The target is a bacterial protein annotated as an ArsC family transcriptional regulator. Its site combines helices bearing hydrophobic and charged side chains with neighbouring loops. The binder is a nanobody, and both chains are numbered sequentially.

Target: MLFICYPKCTTCQKARKWLEEHKMQYTERNIATNNPTYEELKTWHEKSGLPLKRFFNTSGMIYREMQLKDKLPSMSEEEQLKLLATDGMLVKRPILITEDKVLVGFKEADWDTLERSLQG

Starting nanobody: EVQLVESGGGLVQPGGSLRLSCAASGFSIEKNYMSWVRQAPGKGLEWIGTIYTKGFIIYNPSLKSLVTISRDNSKNTLYLQMNSLRAEDTATYYCAALVRYDYDGEYTYKLYWGQGTTVTVSS

Predicted structure:
């Protein structure tokens, strides 16, 4: 599974600890230096079943300072995906990508449910 | 040491065109977020558009047909082209930058404003 994170983010550090404690095998990718591409984001959004807004780092400085809350409603989904692909710091982290699922943000209950589904 | 200096404002006839410039120093405009914002007399701030990293541009939908944002990275200068100007386009036009700082992999951001350039559209 692929673990997309910002190493300095405390939420990402908690998620990494969860992965290690549950002995998950994963590849780690730095969201800032190796940011998601447009095609990846499009695929992950479709697979996640989540609204595209959930992929934005709404607590981030860029989101607040550029007032994206007010701007996103006037943007198409294609424009929002292109925007997310410009800078990994705009993207909600962590993201966990498996064969069947994409989890956005760290919610321990959701990650526990994923683990149970992988183990059968 | 970060500075944003707008220029190119002045008096223009209705229906005319004008190009504003924003000269940046102390950071690279190519690697940061640049915006144009205006404030008409007695009104609040109105966002015009933002150029994001890698050159992606988002405009205010109500102004999209009237304006074009561009940049010249070699001159570290942001531009606003305005066409078919009307009296309601009379405003002070500001350049703004959200500048990223990297402290050992920890990114922080600071918002900077220029002092503005005044455009008056009048007969």
């Amino acid at each position: 599974m692929l673990f997309i994170c910002y190493p300095k983010c405390t939420t990402c550090q908690k998620a990494r600890k969860w992965l290690e404690e549950h002995k998950m095998q994963y590849t780690e990718r730095n969201i800032a230096t190796n940011n998601p591409t447009y095609e990846e984001l499009k695929t992950w959004h479709e697979k996640s079943g989540l609204p595209l807004k959930r992929f934005f780092n709404t607590s981030g400085m860029i989101y607040r300072e550029m007032q994206l809350k007010d701007k996103l409603p006037s943007m198409s989904e294609e424009e929002q995906l292109k925007l997310l692909a410009t800078d990994g710091m705009l993207v909600k982290r962590p993201i966990l990508i498996t064969e069947d699922k994409v989890l956005v943000g760290f919610k321990e209950a959701d990650w526990d449910t994923l683990e149970r589904s992988l183990q059968g | 040491e970060v500075q944003l200096v707008e220029s190119g404002g002045g008096l223009v006839q209705p229906g005319g065109s004008l190009r504003l410039s924003c000269a940046a120093s102390g950071f690279s405009i190519e690697k940061n977020y640049m915006s144009w914002v205006r404030q008409a007399p007695g009104k609040g701030l109105e966002w015009i558009g933002t150029i994001y990293t890698k050159g992606f541009i988002i405009y205010n939908p109500s102004l999209k047909s009237l304006v074009t944002i561009s940049r010249d990275n070699s001159k570290n200068t942001l531009y606003l082209q305005m066409n078919s100007l009307r009296a309601e386009d009379t405003a002070t036009y500001y350049c703004a930058a959200l500048v990223r700082y990297d402290y050992d992999g920890e990114y922080t951001y600071k918002l900077y404003w220029g002092q503005g350039t005044t455009v008056t559209v009048s007969s």

All structures and binding effects here are computed, not measured, and may be mistaken. Each round alters the baseline, the best design so far, and changes carry forward only where stated.

Q: In the binder's CDR3 loop, G105 makes a backbone hydrogen bond to target Y6, and Y109 rests on target M61 and I62. Do G105->W and Y109->V together give better predicted affinity?

A: No, about equal. W105 has no steady contact, and V109 keeps only M61. Binder Y107 loses target Y6 and A32, but binder D102 and Y103 gain bonds to target K8, perhaps compensating.

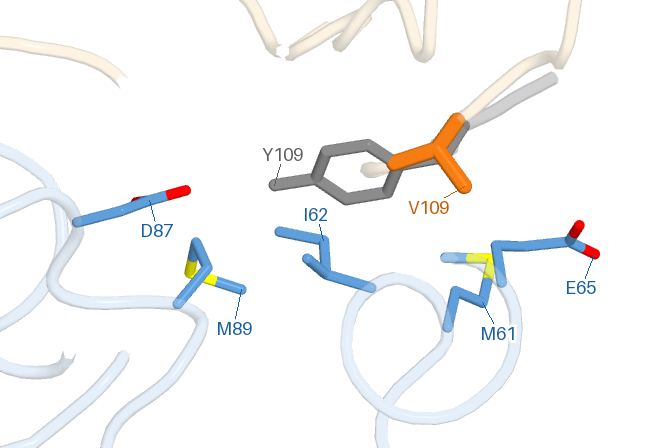
Y109->V near target M61, I62, E65, D87 and M89, with the old side chain gray, the new orange and target residues blue. The close-ups each come from a single predicted structure, whose polar contacts are dashed; the text counts only contacts that most of the models share.

Q: Binder Y33, in CDR1, lies against target I62 and D87, hydrogen-bonding to the latter. Would Y33->G be expected to raise or lower binding?

A: Lower it, most likely. Glycine makes no steady contact. Binder Y109 picks up a bond to D87, so the missing ring is probably the cost.

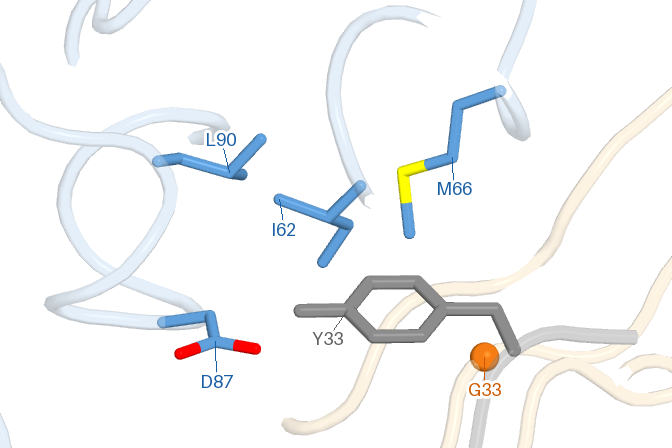
Y33->G near target I62, M66, D87 and L90.

Q: Consider T108->S in CDR3, where threonine grazes target M61. Does it raise, lower or preserve predicted binding?

A: Preserves it. Serine loses that marginal contact, which apparently contributes little.

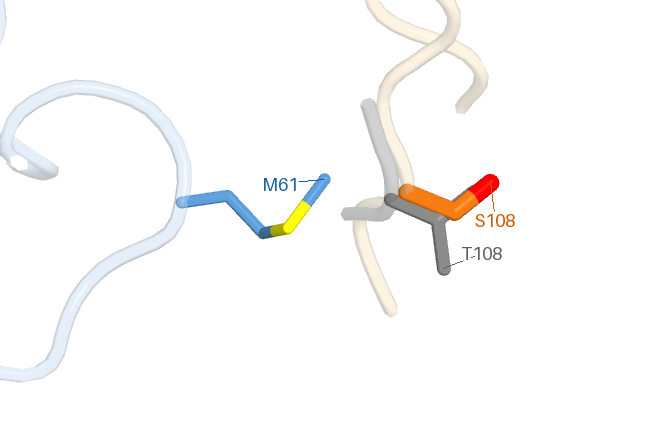
T108->S beside target M61.

Q: Binder T53, in CDR2, hydrogen-bonds to the backbone of target T86. Does T53->H gain or lose modelled affinity?

A: Neither. Histidine keeps the bond and adds packing against target T86 and D87, without evident benefit.

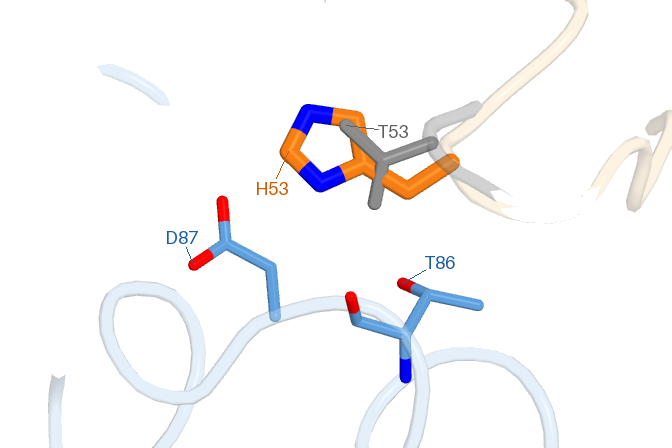
T53->H with target T86 and D87.

Q: Binder D104, in CDR3, brushes target K8. What is the predicted outcome of D104->N?

A: Essentially unchanged binding. Asparagine brushes K8 too, suggesting the negative charge matters little here.

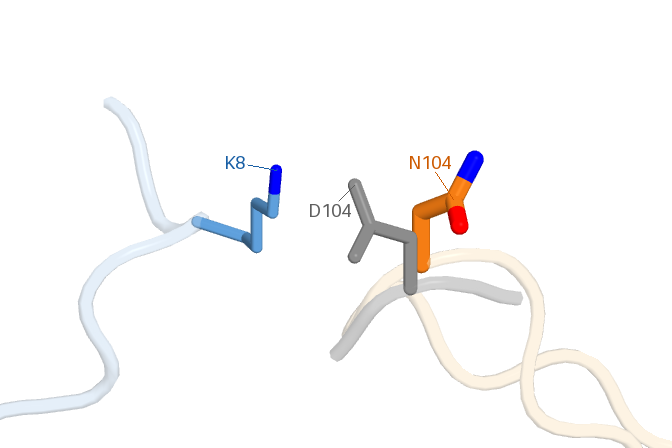
D104->N beside target K8.

Q: Assume G105->A is introduced where the binder's backbone bonds to target Y6. Is binding predicted to drop?

A: Yes. The bond survives, but binder L98 loses contact with target I62. The added methyl may nudge the loop, though the contacts give no clear cause.

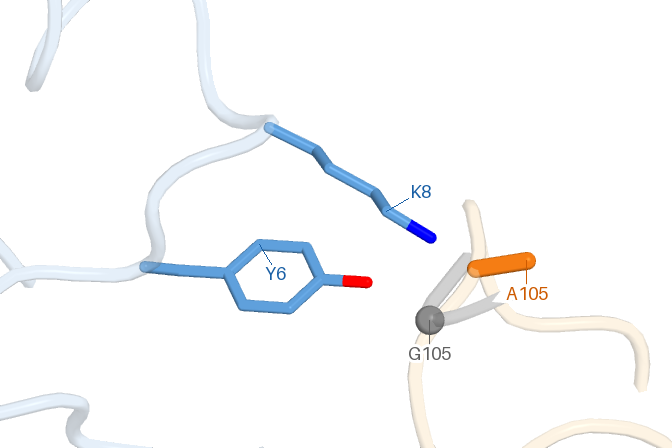
G105->A with target Y6 and K8.

Q: Binder F56, in CDR2, sits against target E79, K82, L83 and T86. Does F56->L give better predicted affinity than the baseline?

A: Yes, and it becomes the baseline. Leucine keeps all but E79. A smaller, branched hydrophobic group may fit this helix face better than a flat ring.

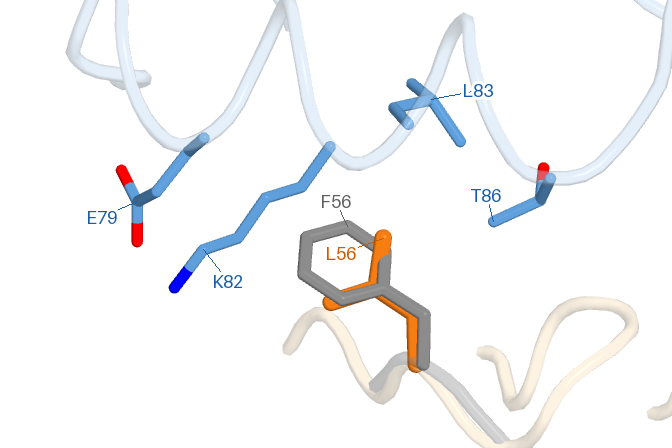
F56->L against target E79, K82, L83 and T86.

Q: Binder Y33 now touches target I62 and M66 and bonds to D87, while Y52 in CDR2 meets target L83. Would Y33->R with Y52->V be expected to raise or lower binding?

A: Lower it greatly. No reliable binding arrangement emerges. A charge beside hydrophobic residues or reduced coverage of L83 could be responsible, but the two effects cannot be separated.

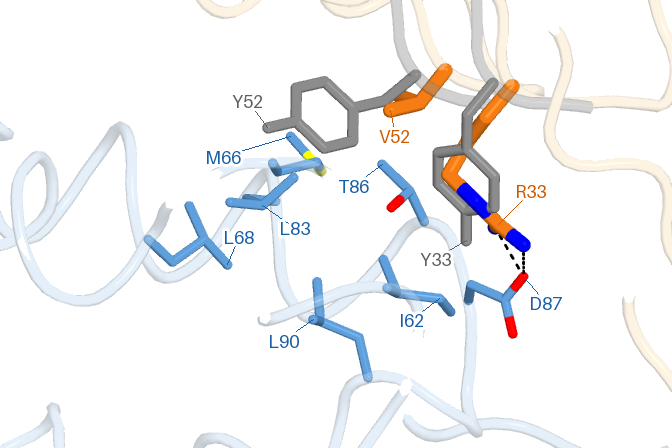
Y33->R and Y52->V amid target I62, M66, L68, L83, T86, D87 and L90.

Q: Consider G105->I, replacing the binder glycine bonded to target Y6. Does it raise, lower or preserve predicted binding?

A: Lowers it. Isoleucine keeps that bond and adds packing and a backbone bond with target K8. However, binder Y107 loses target Y6 and A32, which may outweigh the gains.

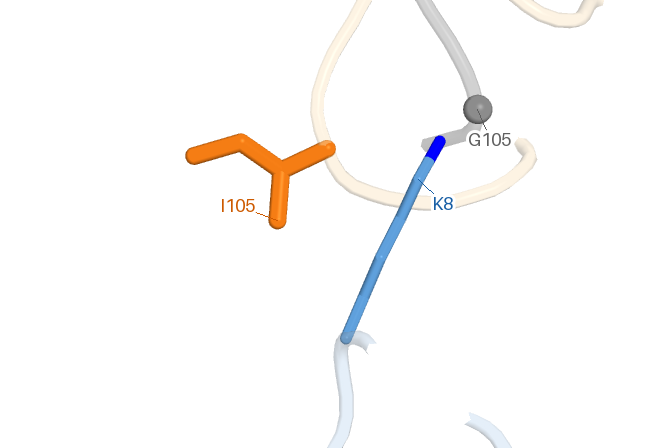
G105->I beside target K8, with the old binder overlaid on the new pose.

Q: Binder E106, in CDR3, only skims target Y6 and K8. Does E106->D gain or lose computed affinity?

A: Neither. Aspartate retains both the charge and the faint contacts, plausibly making it an even swap.

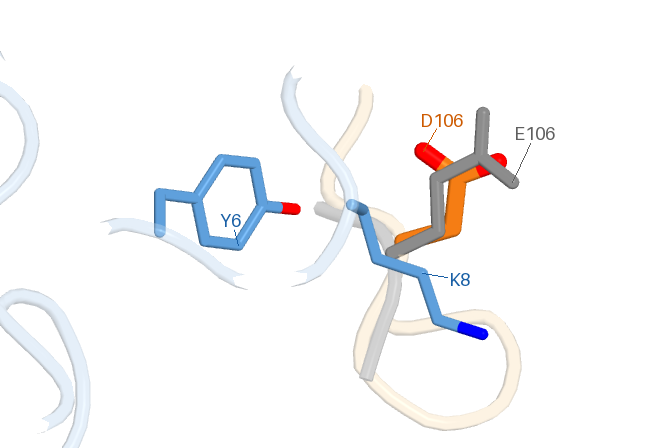
E106->D with target Y6 and K8.

Q: Binder L56 nestles against target K82, L83 and T86. What is the predicted outcome of L56->Q?

A: Severely impaired binding, and the nanobody cannot be placed with confidence. Glutamine's polar amide probably suits this patch poorly, whereas leucine and phenylalanine offer it nonpolar surface.

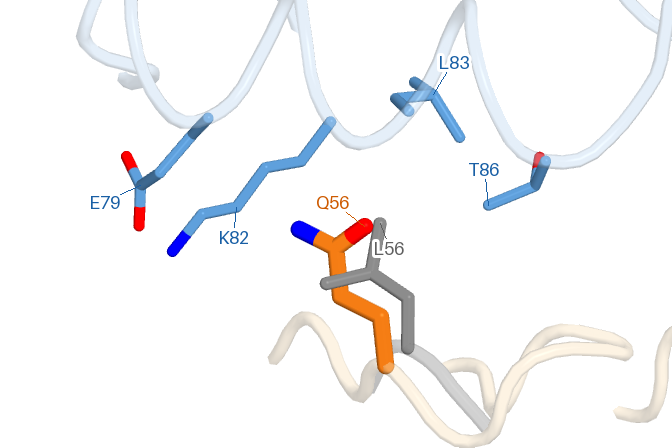
L56->Q overlaid on the earlier pose, near target E79, K82, L83 and T86.

Q: Assume E106->G removes the binder side chain that skims target Y6 and K8. Is binding predicted to drop?

A: Yes, sharply. Glycine lightly touches target Y6, A32 and T33. Some contacts form elsewhere, but binder T53, K54 and L56 lose their holds on target A85 and T86. A more flexible CDR3 may unsettle even the CDR2 side of the interface.

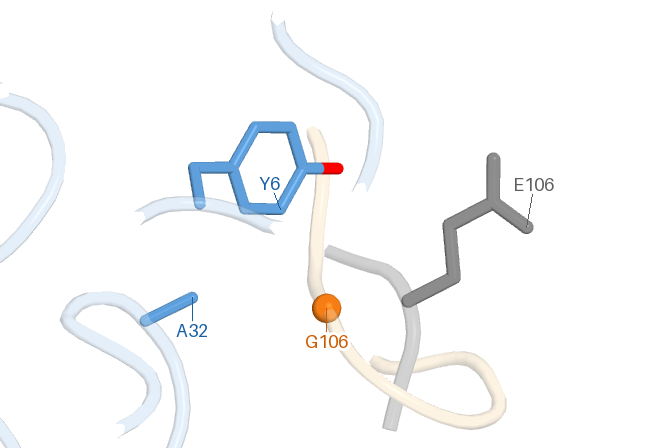
E106->G near target Y6 and A32, with the old binder overlaid on the new pose.

Q: Binder K31, in CDR1, has no steady target contact, and E106 still skims target Y6 and K8. Do K31->D and E106->Y give better predicted affinity?

A: Yes, and both join the baseline. D31 also lacks steady contact, while Y106 packs against K8, perhaps laying its ring along the lysine's carbon chain. The charge reversal at 31 could matter too, so neither change gets sole credit.

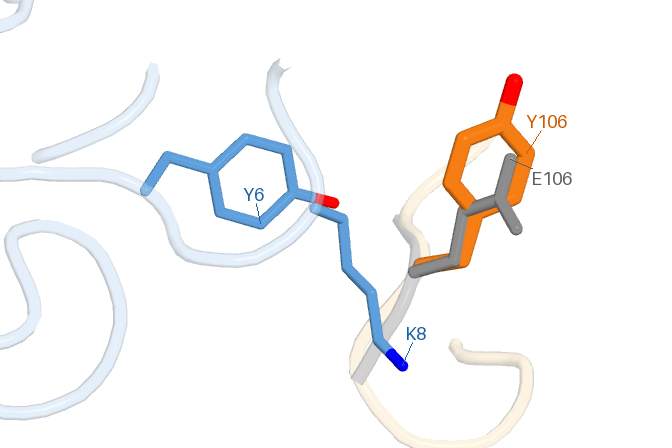
E106->Y with target Y6 and K8.

Q: Binder Y33 contacts target I62, M66 and D87, with a hydrogen bond to D87. Would Y33->F be expected to raise or lower binding?

A: Raise it, most likely, and the change is kept. Phenylalanine lies against target I62, M66 and T86. Binder Y109 now bonds to D87 and touches target M89, and binder I58 reaches target E79. The ring seems to be what counts, with another tyrosine supplying the polar partner.

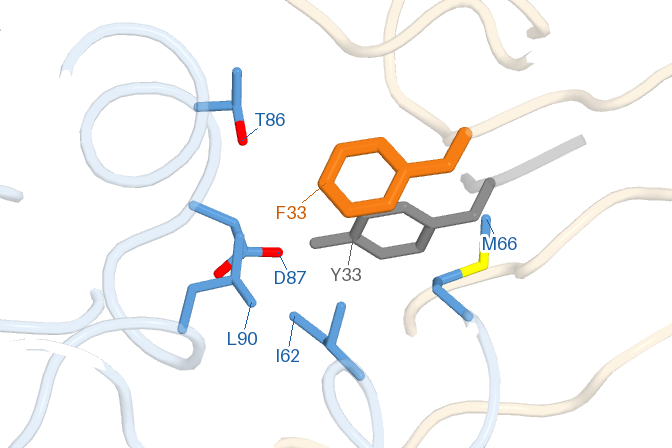
Y33->F among target I62, M66, T86, D87 and L90.

Q: Consider G105->A on this baseline, where the binder glycine still bonds to target Y6. Does it raise, lower or preserve predicted binding?

A: Preserves it. Alanine keeps the bond, and this time no contact is lost elsewhere. Its effect apparently depends on the surrounding sequence.

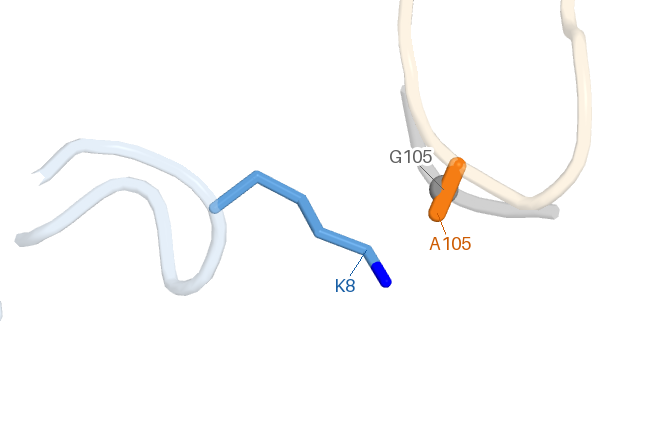
G105->A beside target K8.

Q: In CDR3, binder R100 forms a salt bridge with target D87, and binder D104 brushes target K8. Does the variant with R100->Q and D104->S gain or lose modelled affinity?

A: It loses a great deal. Neither new residue holds a steady contact, and the binder shifts position. Losing the charge pair is the likelier cause, since position 104 tolerated neutral asparagine, but this round does not isolate it.

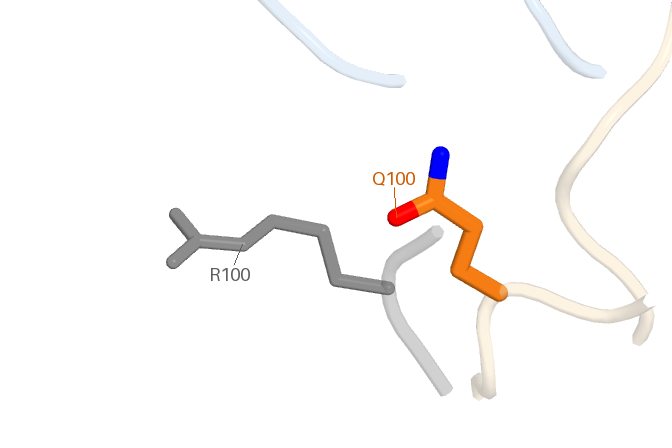
R100->Q, with the old binder overlaid on the new pose and no target residue near enough to draw.

Q: Assume T108->L is introduced where the binder grazes target M61. Is binding predicted to drop?

A: No, it is predicted to stay level. Leucine settles against M61, but extra packing here seems to add little.

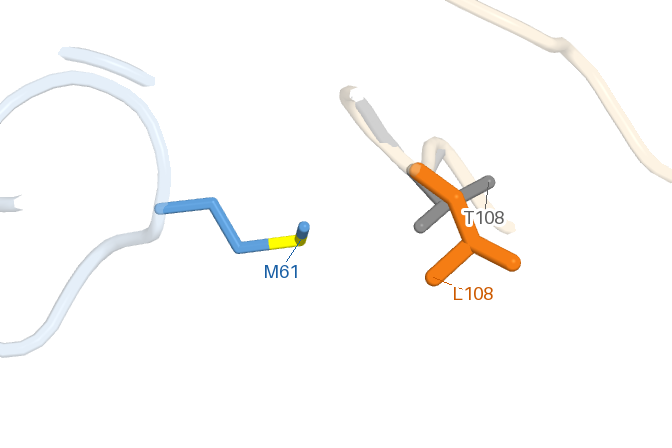
T108->L beside target M61.

The best design carries K31->D, Y33->F, F56->L and E106->Y. Its predicted binding is far better than the starting nanobody's, and its interface is modelled with confidence.

Final nanobody: EVQLVESGGGLVQPGGSLRLSCAASGFSIEDNFMSWVRQAPGKGLEWIGTIYTKGLIIYNPSLKSLVTISRDNSKNTLYLQMNSLRAEDTATYYCAALVRYDYDGYYTYKLYWGQGTTVTVSS

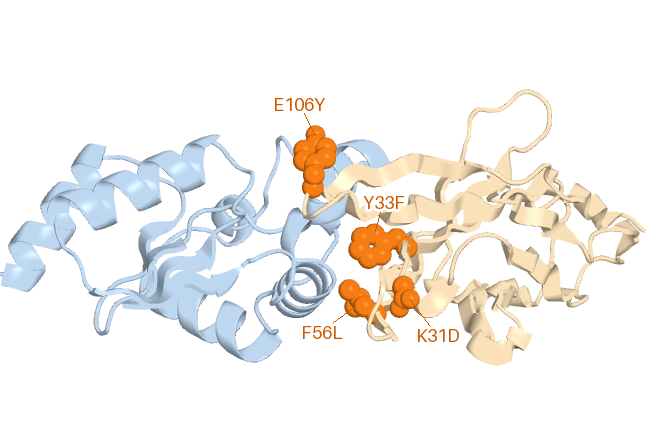
The final complex, with the target pale blue, the binder pale orange and changed side chains as orange spheres.

Against this target, the predictions favor hydrophobic packing on the helices: phenylalanine at binder position 33 against target I62 and M66, and leucine at 56 against target K82 and L83. Binder W47, T50, Y52, I58, L98 and Y109 extend that surface.

They also favor keeping the polar anchors. Binder R100 and Y109 pair with target D87, binder T53 and K54 bond to the target backbone at T86 and A85, and the binder backbone at 105 and 107 holds target Y6. Tyrosine at 106, beside target K8, is favored in combination with aspartate at 31.

The predictions discourage glycine at binder positions 33 or 106, glutamine at 56, isoleucine at 105, and the pairs Y33->R with Y52->V and R100->Q with D104->S. Nothing tried at 105 beats glycine, and added packing at 53 or 108 brings no predicted gain.